The target was UPF0102 protein GLUCOINTEAF2_0202038 from Komagataeibacter, or possibly one domain of it. Its site comprised an arginine-rich loop and a neighboring helix. The binder was an antibody Fv, with heavy (HC) and light (LC) chains each numbered sequentially. All structures and outcomes described here were computed, not measured.

Target sequence: MTQQDARPAQTGRQRRGRRAFSDGMAAERLAIADLQARGWRVLLHRARTRWGEVDIVALRAGCLMFAEIKARPSLLAAGEAIRPSQVARIMNAAQFLCAANPDWAYDSIRFDVGAVLPGNVVEWIPDAFRQY

Starting design: VH: EVQLQQSGAEIVRSGASVKLSCAASGFSLEDLFMHWVKQRPEQGLEWIGWIDPSQPLRAYAPKFQGKATMTADTSSNTAYLQLSRLTSEDTAVYFCNGERETDDGFIFDYWGQGTTLTVSS VL: DVLMTQTPLSLPVSLGDQASISCRSSQSVLGGDGNSYLEWYLQKPGQSPKLLIYKASNRFSGVPDRFSGSGSGTDFTLKISRVEAEDLGVYYCFQSMQLPFTFGGGTKLEIK

This is the structural model for those sequences.
């Protein structure tokens, strides 16, 4: 039985950041590559706000997209993971990020979910937060 | 112990620039959002802006656009506030203020001791 | 910008009195998550501001339970149930919902 743990206590942000990096970075890198292949310019990755992180902010043809990346067994499961509190969080974060980056040139804003499925397949639920 | 230690008092000529510092000890600057606050006696506290040292993302109050420049150097664990084209309106105490994530949300619980800036004619 | 109006500007008290300070915002500081992003600070002469209350009603660690915050949206109140000498100073409300973040004008709690 190991009684380990001489490490100094870390802040909650340090622990969450390190765990999120190791758990979700591969899925997010796949999603970024897929967006770039579709002509999106990725503006931010893991953008911190007081309402949490926004996984991806990207721009294409005047559309500014805020995306959450979910690794799930199916597209249906990724869509079912969207919660009303997550909707409110991402909308607050988007308003803040737009105000902090007034030089972003866009005509519209969209909130998408990127699903990373088995076999490293990336599929998208565009405008996924509208139904809330 | 977590501390934000600010640079010492400055007396600077009108028209010049100054760079104020806020050094973190006991934690990584990357774990905070860093805010800067100005205090003149008659006007109370004014929010200057906010910087995320972990990613180059920042915002300024409109009054300080073009006046203030916030930067951070994570290798020295120090945040900076540069003020340009100084006038008597810039004479004030300047505070750095750390906002950190806790289980209860984001909290503005770390304050530097303040740096007094005096702008001479 | 969100204008934060504090009343009164000066609040003379005797030690042991209850004190009540009001803060009104010109726009709602209620987030979509249901929290009001309003903080209260105390600043004593020659010192940095110190956090008392966050998210309108949550007492920061180490703050005595005689301090309480209430309100939501646009109208907020800080109460001190029994004023002690260490409570004297200037109280500021602060909204952290909308850029630019803004302070109230301050309320000086002082001895009659």
């Amino acid at each position: 039985m190991t009684q380990q743990d001489a490490r100094p206590a870390q802040t909650g942000r340090q622990r969450r950041g390190r765990r999120a990096f190791s758990d979700g970075m591969a899925a997010e890198r796949l999603a970024i590559a897929d967006l770039q292949a579709r002509g999106w310019r990725v503006l931010l990755h893991r953008a911190r706000t007081r309402w949490g992180e926004v996984d991806i902010v990207a721009l294409r043809a005047g559309c500014l997209m805020f995306a959450e990346i979910k690794a799930r067994p199916s597209l249906l499961a990724a869509g079912e993971a969207i919660r009303p509190s997550q909707v409110a969080r991402i909308m607050n974060a988007a308003q803040f990020l737009c105000a902090a980056n007034p030089d972003w040139a866009y005509d519209s804003i969209r909130f998408d979910v990127g699903a990373v499925l088995p076999g490293n397949v990336v599929e998208w639920i565009p405008d996924a937060f509208r139904q809330y | 112990e977590v501390q934000l230690q600010q640079s010492g008092a400055e007396i600077v000529r009108s028209g010049a620039s100054v760079k104020l510092s806020c050094a973190a000890s006991g934690f990584s600057l990357e774990d905070l959002f860093m805010h800067w606050v100005k205090q003149r006696p008659e006007q109370g506290l004014e929010w200057i802006g906010w910087i995320d040292p972990s990613q180059p993302l920042r915002a300024y109050a409109p009054k300080f656009q073009g006046k203030a420049t916030m930067t951070a150097d994570t290798s020295s664990n120090t945040a900076y506030l540069q003020l340009s084209r100084l006038t008597s309106e810039d004479t004030a105490v300047y505070f750095c203020n750390g906002e950190r994530e806790t289980d209860d949300g984001f909290i503005f619980d770390y304050w530097g001791q303040g740096t007094t800036l005096t702008v001479s004619s | 910008d969100v204008l934060m109006t504090q009343t009164p500007l000066s609040l003379p008290v005797s030690l042991g009195d209850q004190a009540s300070i009001s803060c009104r915002s010109s726009q709602s500081v209620l987030g979509g998550d249901g929290n009001s992003y309003l903080e209260w600070y105390l600043q004593k002469p020659g010192q940095s501001p110190k956090l008392l209350i966050y998210k309108a009603s949550n007492r920061f660690s180490g703050v005595p339970d005689r301090f309480s915050g209430s309100g939501s949206g646009t109208d907020f109140t800080l109460k001190i149930s029994r004023v002690e000498a260490e409570d004297l100073g200037v109280y500021y409300c602060f909204q952290s919902m909308q850029l630019p973040f803004t302070f109230g004008g301050g309320t000086k709690l002082e001895i009659k």

Initially, HC CDR-H1 and CDR-H2 engaged target Arg48, while CDR-H3 met target Arg50. The LC touched target Arg50 and Trp51, and both chains reached the helix around Phe96. Below, binder residues carry HC or LC; unprefixed residues belong to the target.

The first variant, HC S28T/Q55D with LC D33Y, scored below the starting design. HC Ser28 had made no stable contact, HC Gln55 had skimmed the Arg48 loop, and LC Asp33 had grazed Trp51 and Asn92. The variant could not be placed reliably, and these faint contacts did not explain why.

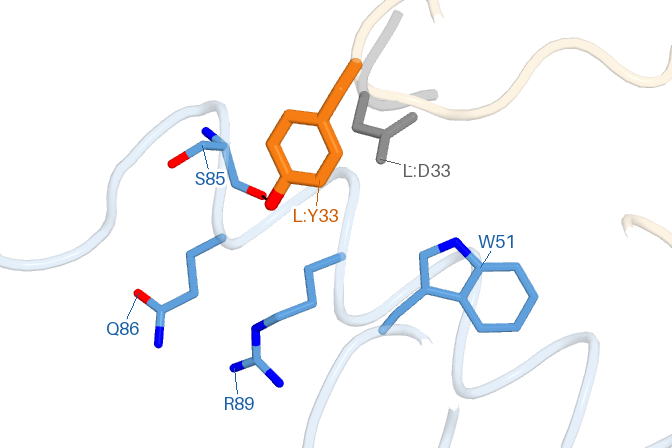
LC D33Y with target Trp51, Ser85, Gln86 and Arg89; in close-ups, old side chains are gray, new ones orange and target residues blue. Throughout, dashed lines are the polar contacts of just the one model drawn; the discussion ignores those that don't recur across predictions.

HC E99Y with LC L99V was predicted to impair binding. HC Glu99 had formed a salt bridge with Arg50, and LC Leu99 had rested against Phe96 and Ala99. Losing the charge or shortening the hydrophobic side chain could account for the uncertain placement that followed.

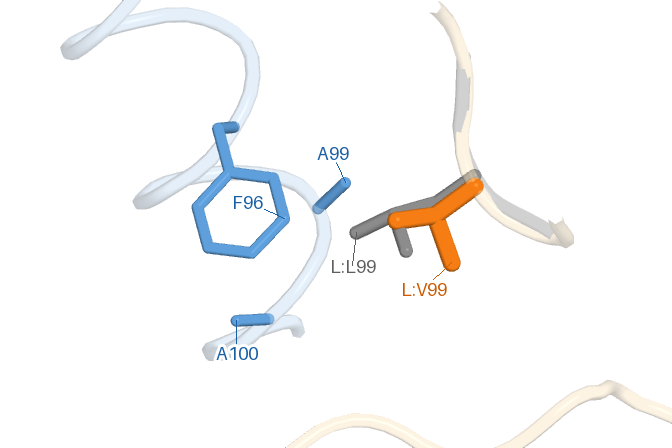
LC L99V, overlaid on the earlier pose, with target Phe96, Ala99 and Ala100.

The single swap HC L32Y was expected to hurt. HC Leu32 had hydrogen-bonded to Arg48 through its backbone, and no dependable pose emerged with tyrosine. The larger ring may have disturbed the shape of CDR-H1.

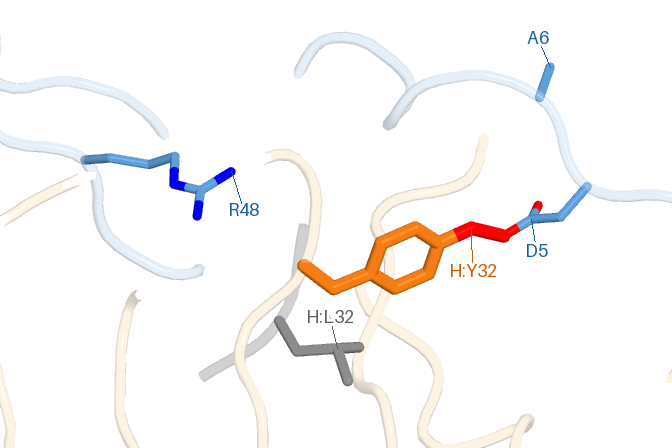
HC L32Y with target Asp5, Ala6 and Arg48.

HC D31P left predicted binding about the same. HC Asp31 had only brushed Arg48, whereas proline made a backbone hydrogen bond to it, suggesting that the acid was dispensable. The starting design remained the running best.

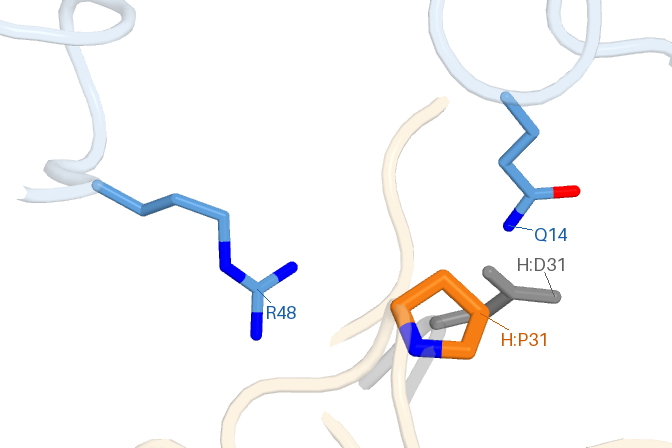
HC D31P with target Gln14 and Arg48, the old binder overlaid on the new pose.

With LC M97F/Q98H, the modelled interaction got stronger. In CDR-L3, LC Met97 had contacted Trp51; phenylalanine kept that contact, reached Asn92 and added a backbone hydrogen bond to Gln95. Neither residue at LC 98 touched the target consistently. An aromatic ring plausibly suited the space between loop and helix, although the swaps were not tested separately. Both were carried forward.

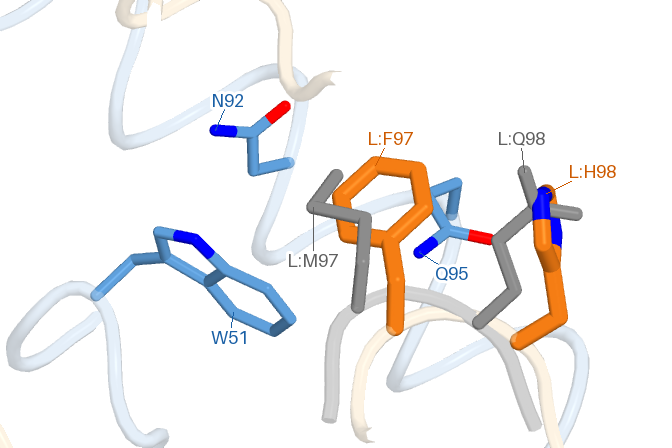
LC M97F/Q98H with target Trp51, Asn92 and Gln95.

HC F33Y with LC G31Y scored far below the new running best and had no trustworthy pose. HC Phe33 had lain against Arg48, Thr49 and Arg50, while LC Gly31 had been just within reach of Asn92. Either the added hydroxyl or the bulk replacing glycine may have been hard to accommodate.

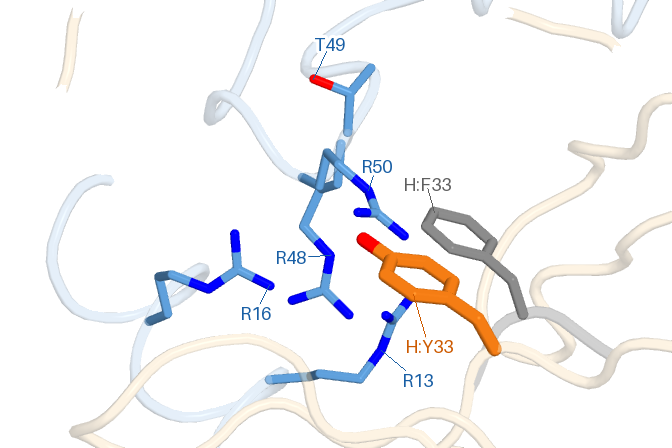
HC F33Y with target Arg13, Arg16, Arg48, Thr49 and Arg50.

LC F97K/F101T was much less likely to bind, by the model. LC Phe97 had contacted Trp51 and Asn92, and LC Phe101 had leaned on Phe96. The binder's position became uncertain, perhaps because both rings were lost and a positive charge was introduced near Arg50.

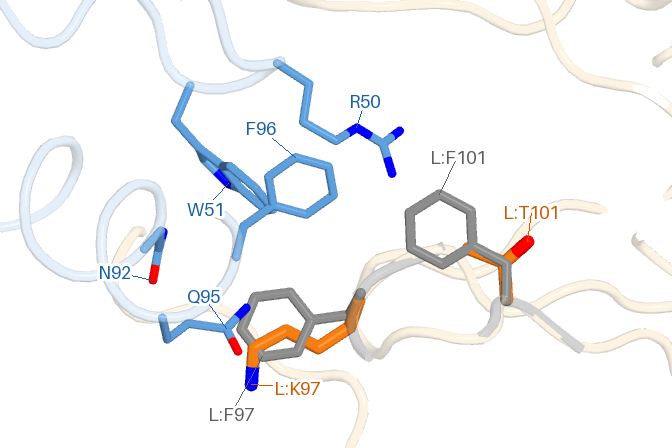
LC F97K/F101T, overlaid on the earlier pose, with target Arg50, Trp51, Asn92, Gln95 and Phe96.

The modelled interaction got weaker with HC D52Y and LC S96A. HC Asp52 had formed a salt bridge with Arg48, and LC Ser96 had hydrogen-bonded to Arg50 through backbone and side chain. In a different pose, the tyrosine lay against Ser22, Asp23 and Ala26 and hydrogen-bonded to Asp23, while the alanine had no lasting contact. These new contacts apparently did not compensate for those lost at the arginines.

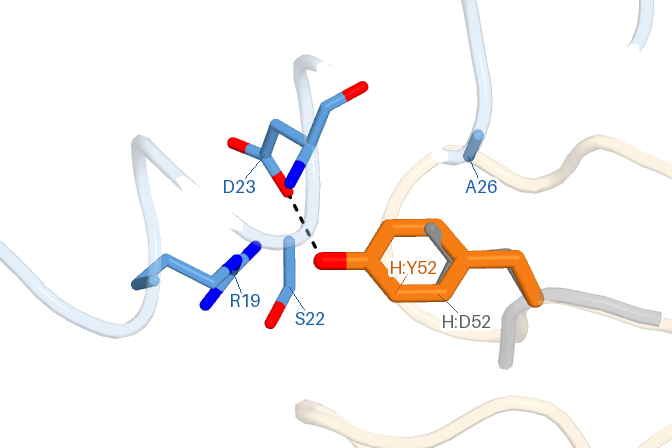
HC D52Y with target Arg19, Ser22, Asp23 and Ala26, the old binder overlaid on the new pose.

HC D31N/E99T was predicted to impair binding severely, and its placement was unresolved. HC Asp31 had been marginal to Arg48, but HC Glu99 had paired with Arg50. Since proline had been tolerated at HC 31, the lost salt bridge was the likelier cause, though it was not isolated.

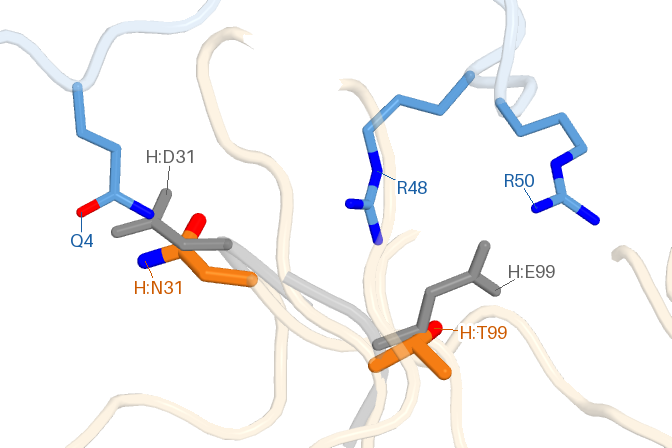
HC D31N/E99T with target Gln4, Arg48 and Arg50.

LC S96E/F97H scored far below the running best, with no credible pose. It replaced the serine that bonded to Arg50 and the phenylalanine between Trp51 and Asn92. Despite its complementary charge, glutamate may have been too long, or histidine too polar for the neighboring position.

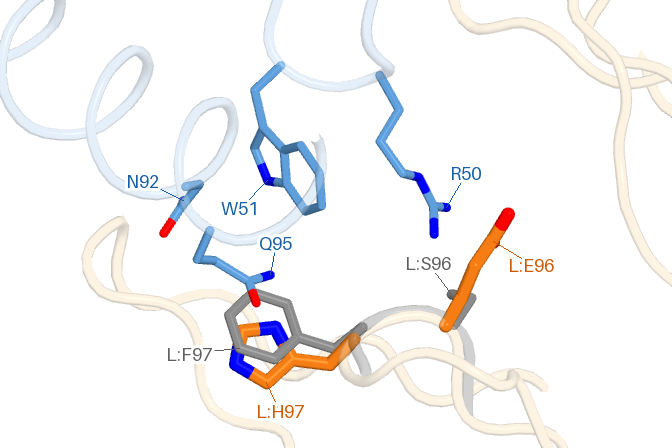
LC S96E/F97H, overlaid on the earlier pose, with target Arg50, Trp51, Asn92 and Gln95.

HC F33Y/S54D was expected to hurt greatly. It altered the ring lying along Arg48 to Arg50 and the serine hydrogen-bonded to Arg48, leaving the binding mode undetermined. This second loss involving HC Tyr33 suggested little room for a hydroxyl, although the new aspartate could also have contributed.

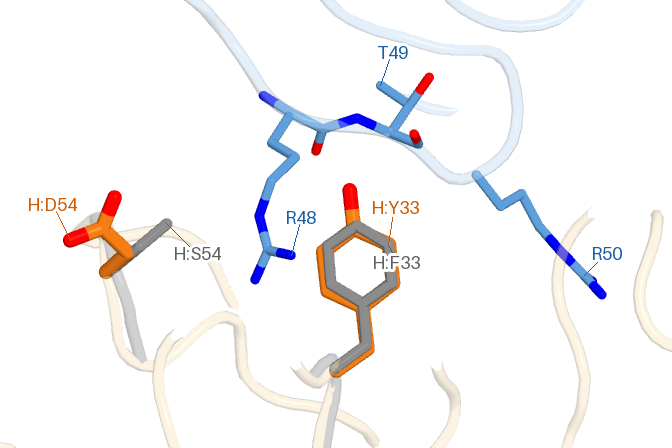
HC F33Y/S54D, overlaid on the earlier pose, with target Arg48, Thr49 and Arg50.

HC E30A/S54V/F106Y was predicted to improve binding. HC Ala30 retained the backbone hydrogen bond to Arg48, and HC Tyr106 lay against Arg50 as phenylalanine had. HC Val54 gave up serine's hydrogen bond and only grazed Arg48. The contacts did not explain the gain, but all three swaps entered the running best.

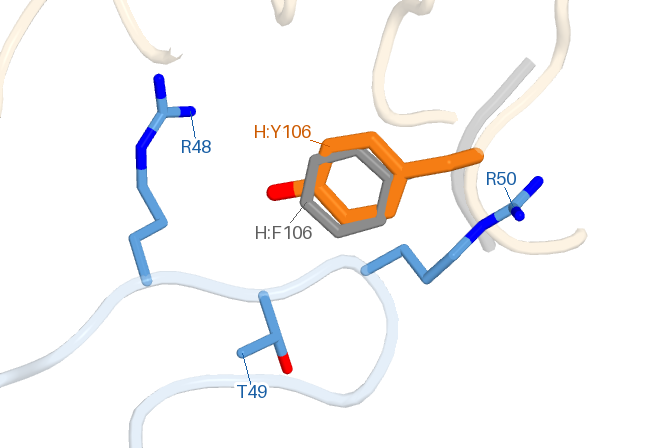
HC F106Y with target Arg48, Thr49 and Arg50.

LC G32F made the design more likely to bind, by the model. In CDR-L1, glycine had offered only a backbone hydrogen bond to Asn92. Phenylalanine preserved it and settled against Ala88, Met91 and Asn92, probably covering hydrophobic helix surface that glycine could not reach. The pose shifted, and HC Gln55 gained a hydrogen bond to the Arg48 backbone. This swap was also carried forward.

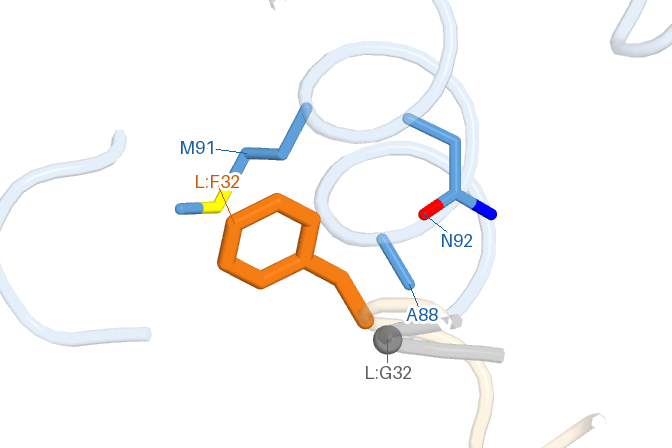
LC G32F with target Ala88, Met91 and Asn92.

With LC F32I/S96A/F101Y, the modelled interaction got much weaker. LC Ile32 kept the backbone bond and the contacts with Ala88 and Met91, but no longer nestled against Asn92. LC Ala96 retained only its backbone bond to Arg50, and LC Tyr101 skimmed Arg50 and Phe96, where phenylalanine had sat firmly on Phe96. As the pose shifted, HC Glu99 and HC Phe108 lost their packing against Arg50, suggesting that the disruption spread across both chains.

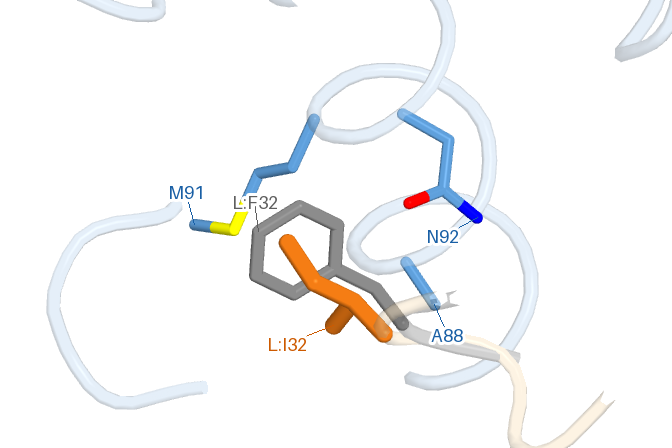
LC F32I with target Ala88, Met91 and Asn92, the old binder overlaid on the new pose.

HC D52Y with LC F32L scored far below the running best and could not be positioned with confidence. It removed both the salt bridge to Arg48 and the ring on Ala88, Met91 and Asn92; either loss could have been responsible.

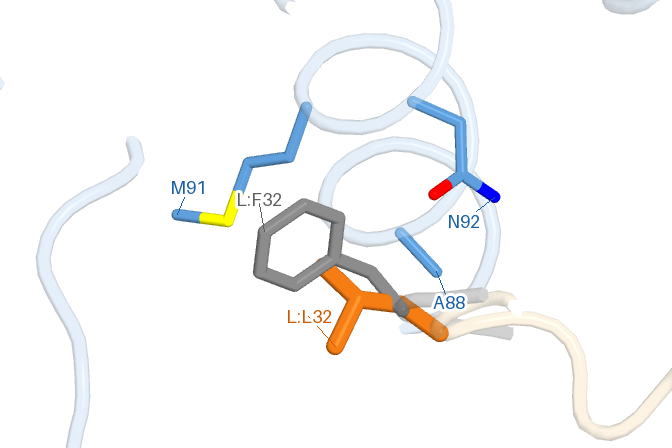
LC F32L with target Ala88, Met91 and Asn92.

The best design overall carried HC E30A/S54V/F106Y and LC G32F/M97F/Q98H. It scored far above the start and had a confidently predicted interface.

Final design: VH: EVQLQQSGAEIVRSGASVKLSCAASGFSLADLFMHWVKQRPEQGLEWIGWIDPVQPLRAYAPKFQGKATMTADTSSNTAYLQLSRLTSEDTAVYFCNGERETDDGYIFDYWGQGTTLTVSS VL: DVLMTQTPLSLPVSLGDQASISCRSSQSVLGFDGNSYLEWYLQKPGQSPKLLIYKASNRFSGVPDRFSGSGSGTDFTLKISRVEAEDLGVYYCFQSFHLPFTFGGGTKLEIK

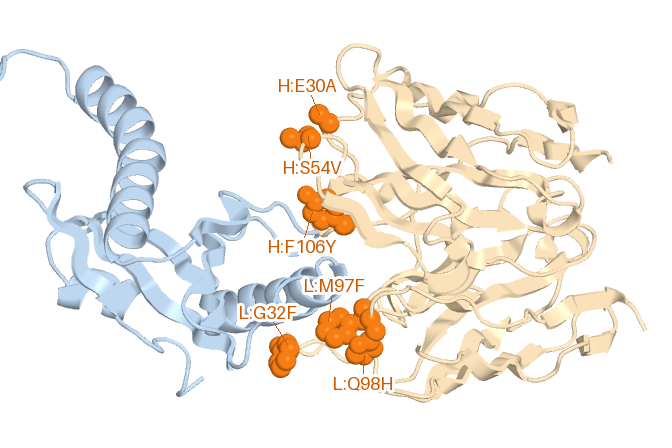
The final complex, with the target pale blue, the binder pale orange and side chains differing from the start as orange spheres.

Taken together, the predictions favored a binder that held both target arginines while covering the helix. At Arg48, this meant an acid at HC 52 and backbone hydrogen bonds from HC 30 and 32. At Arg50, it meant an acid at HC 99, a small hydroxyl at LC 96 and aromatic rings at HC 33, 106 and 108. LC Tyr37 and LC Phe97 met Trp51, while LC Phe32, LC Leu99, LC Phe101 and HC Trp50 supplied hydrophobic cover along the helix. Only LC G32F was shown to help the prediction on its own.

The predictions argued against tyrosine at HC 32. On the less direct evidence of combined swaps, they also disfavored removing either salt bridge, replacing LC Ser96, adding a hydroxyl to HC Phe33, or exchanging the phenylalanines at LC 32, 97 and 101 for aliphatic or more polar side chains.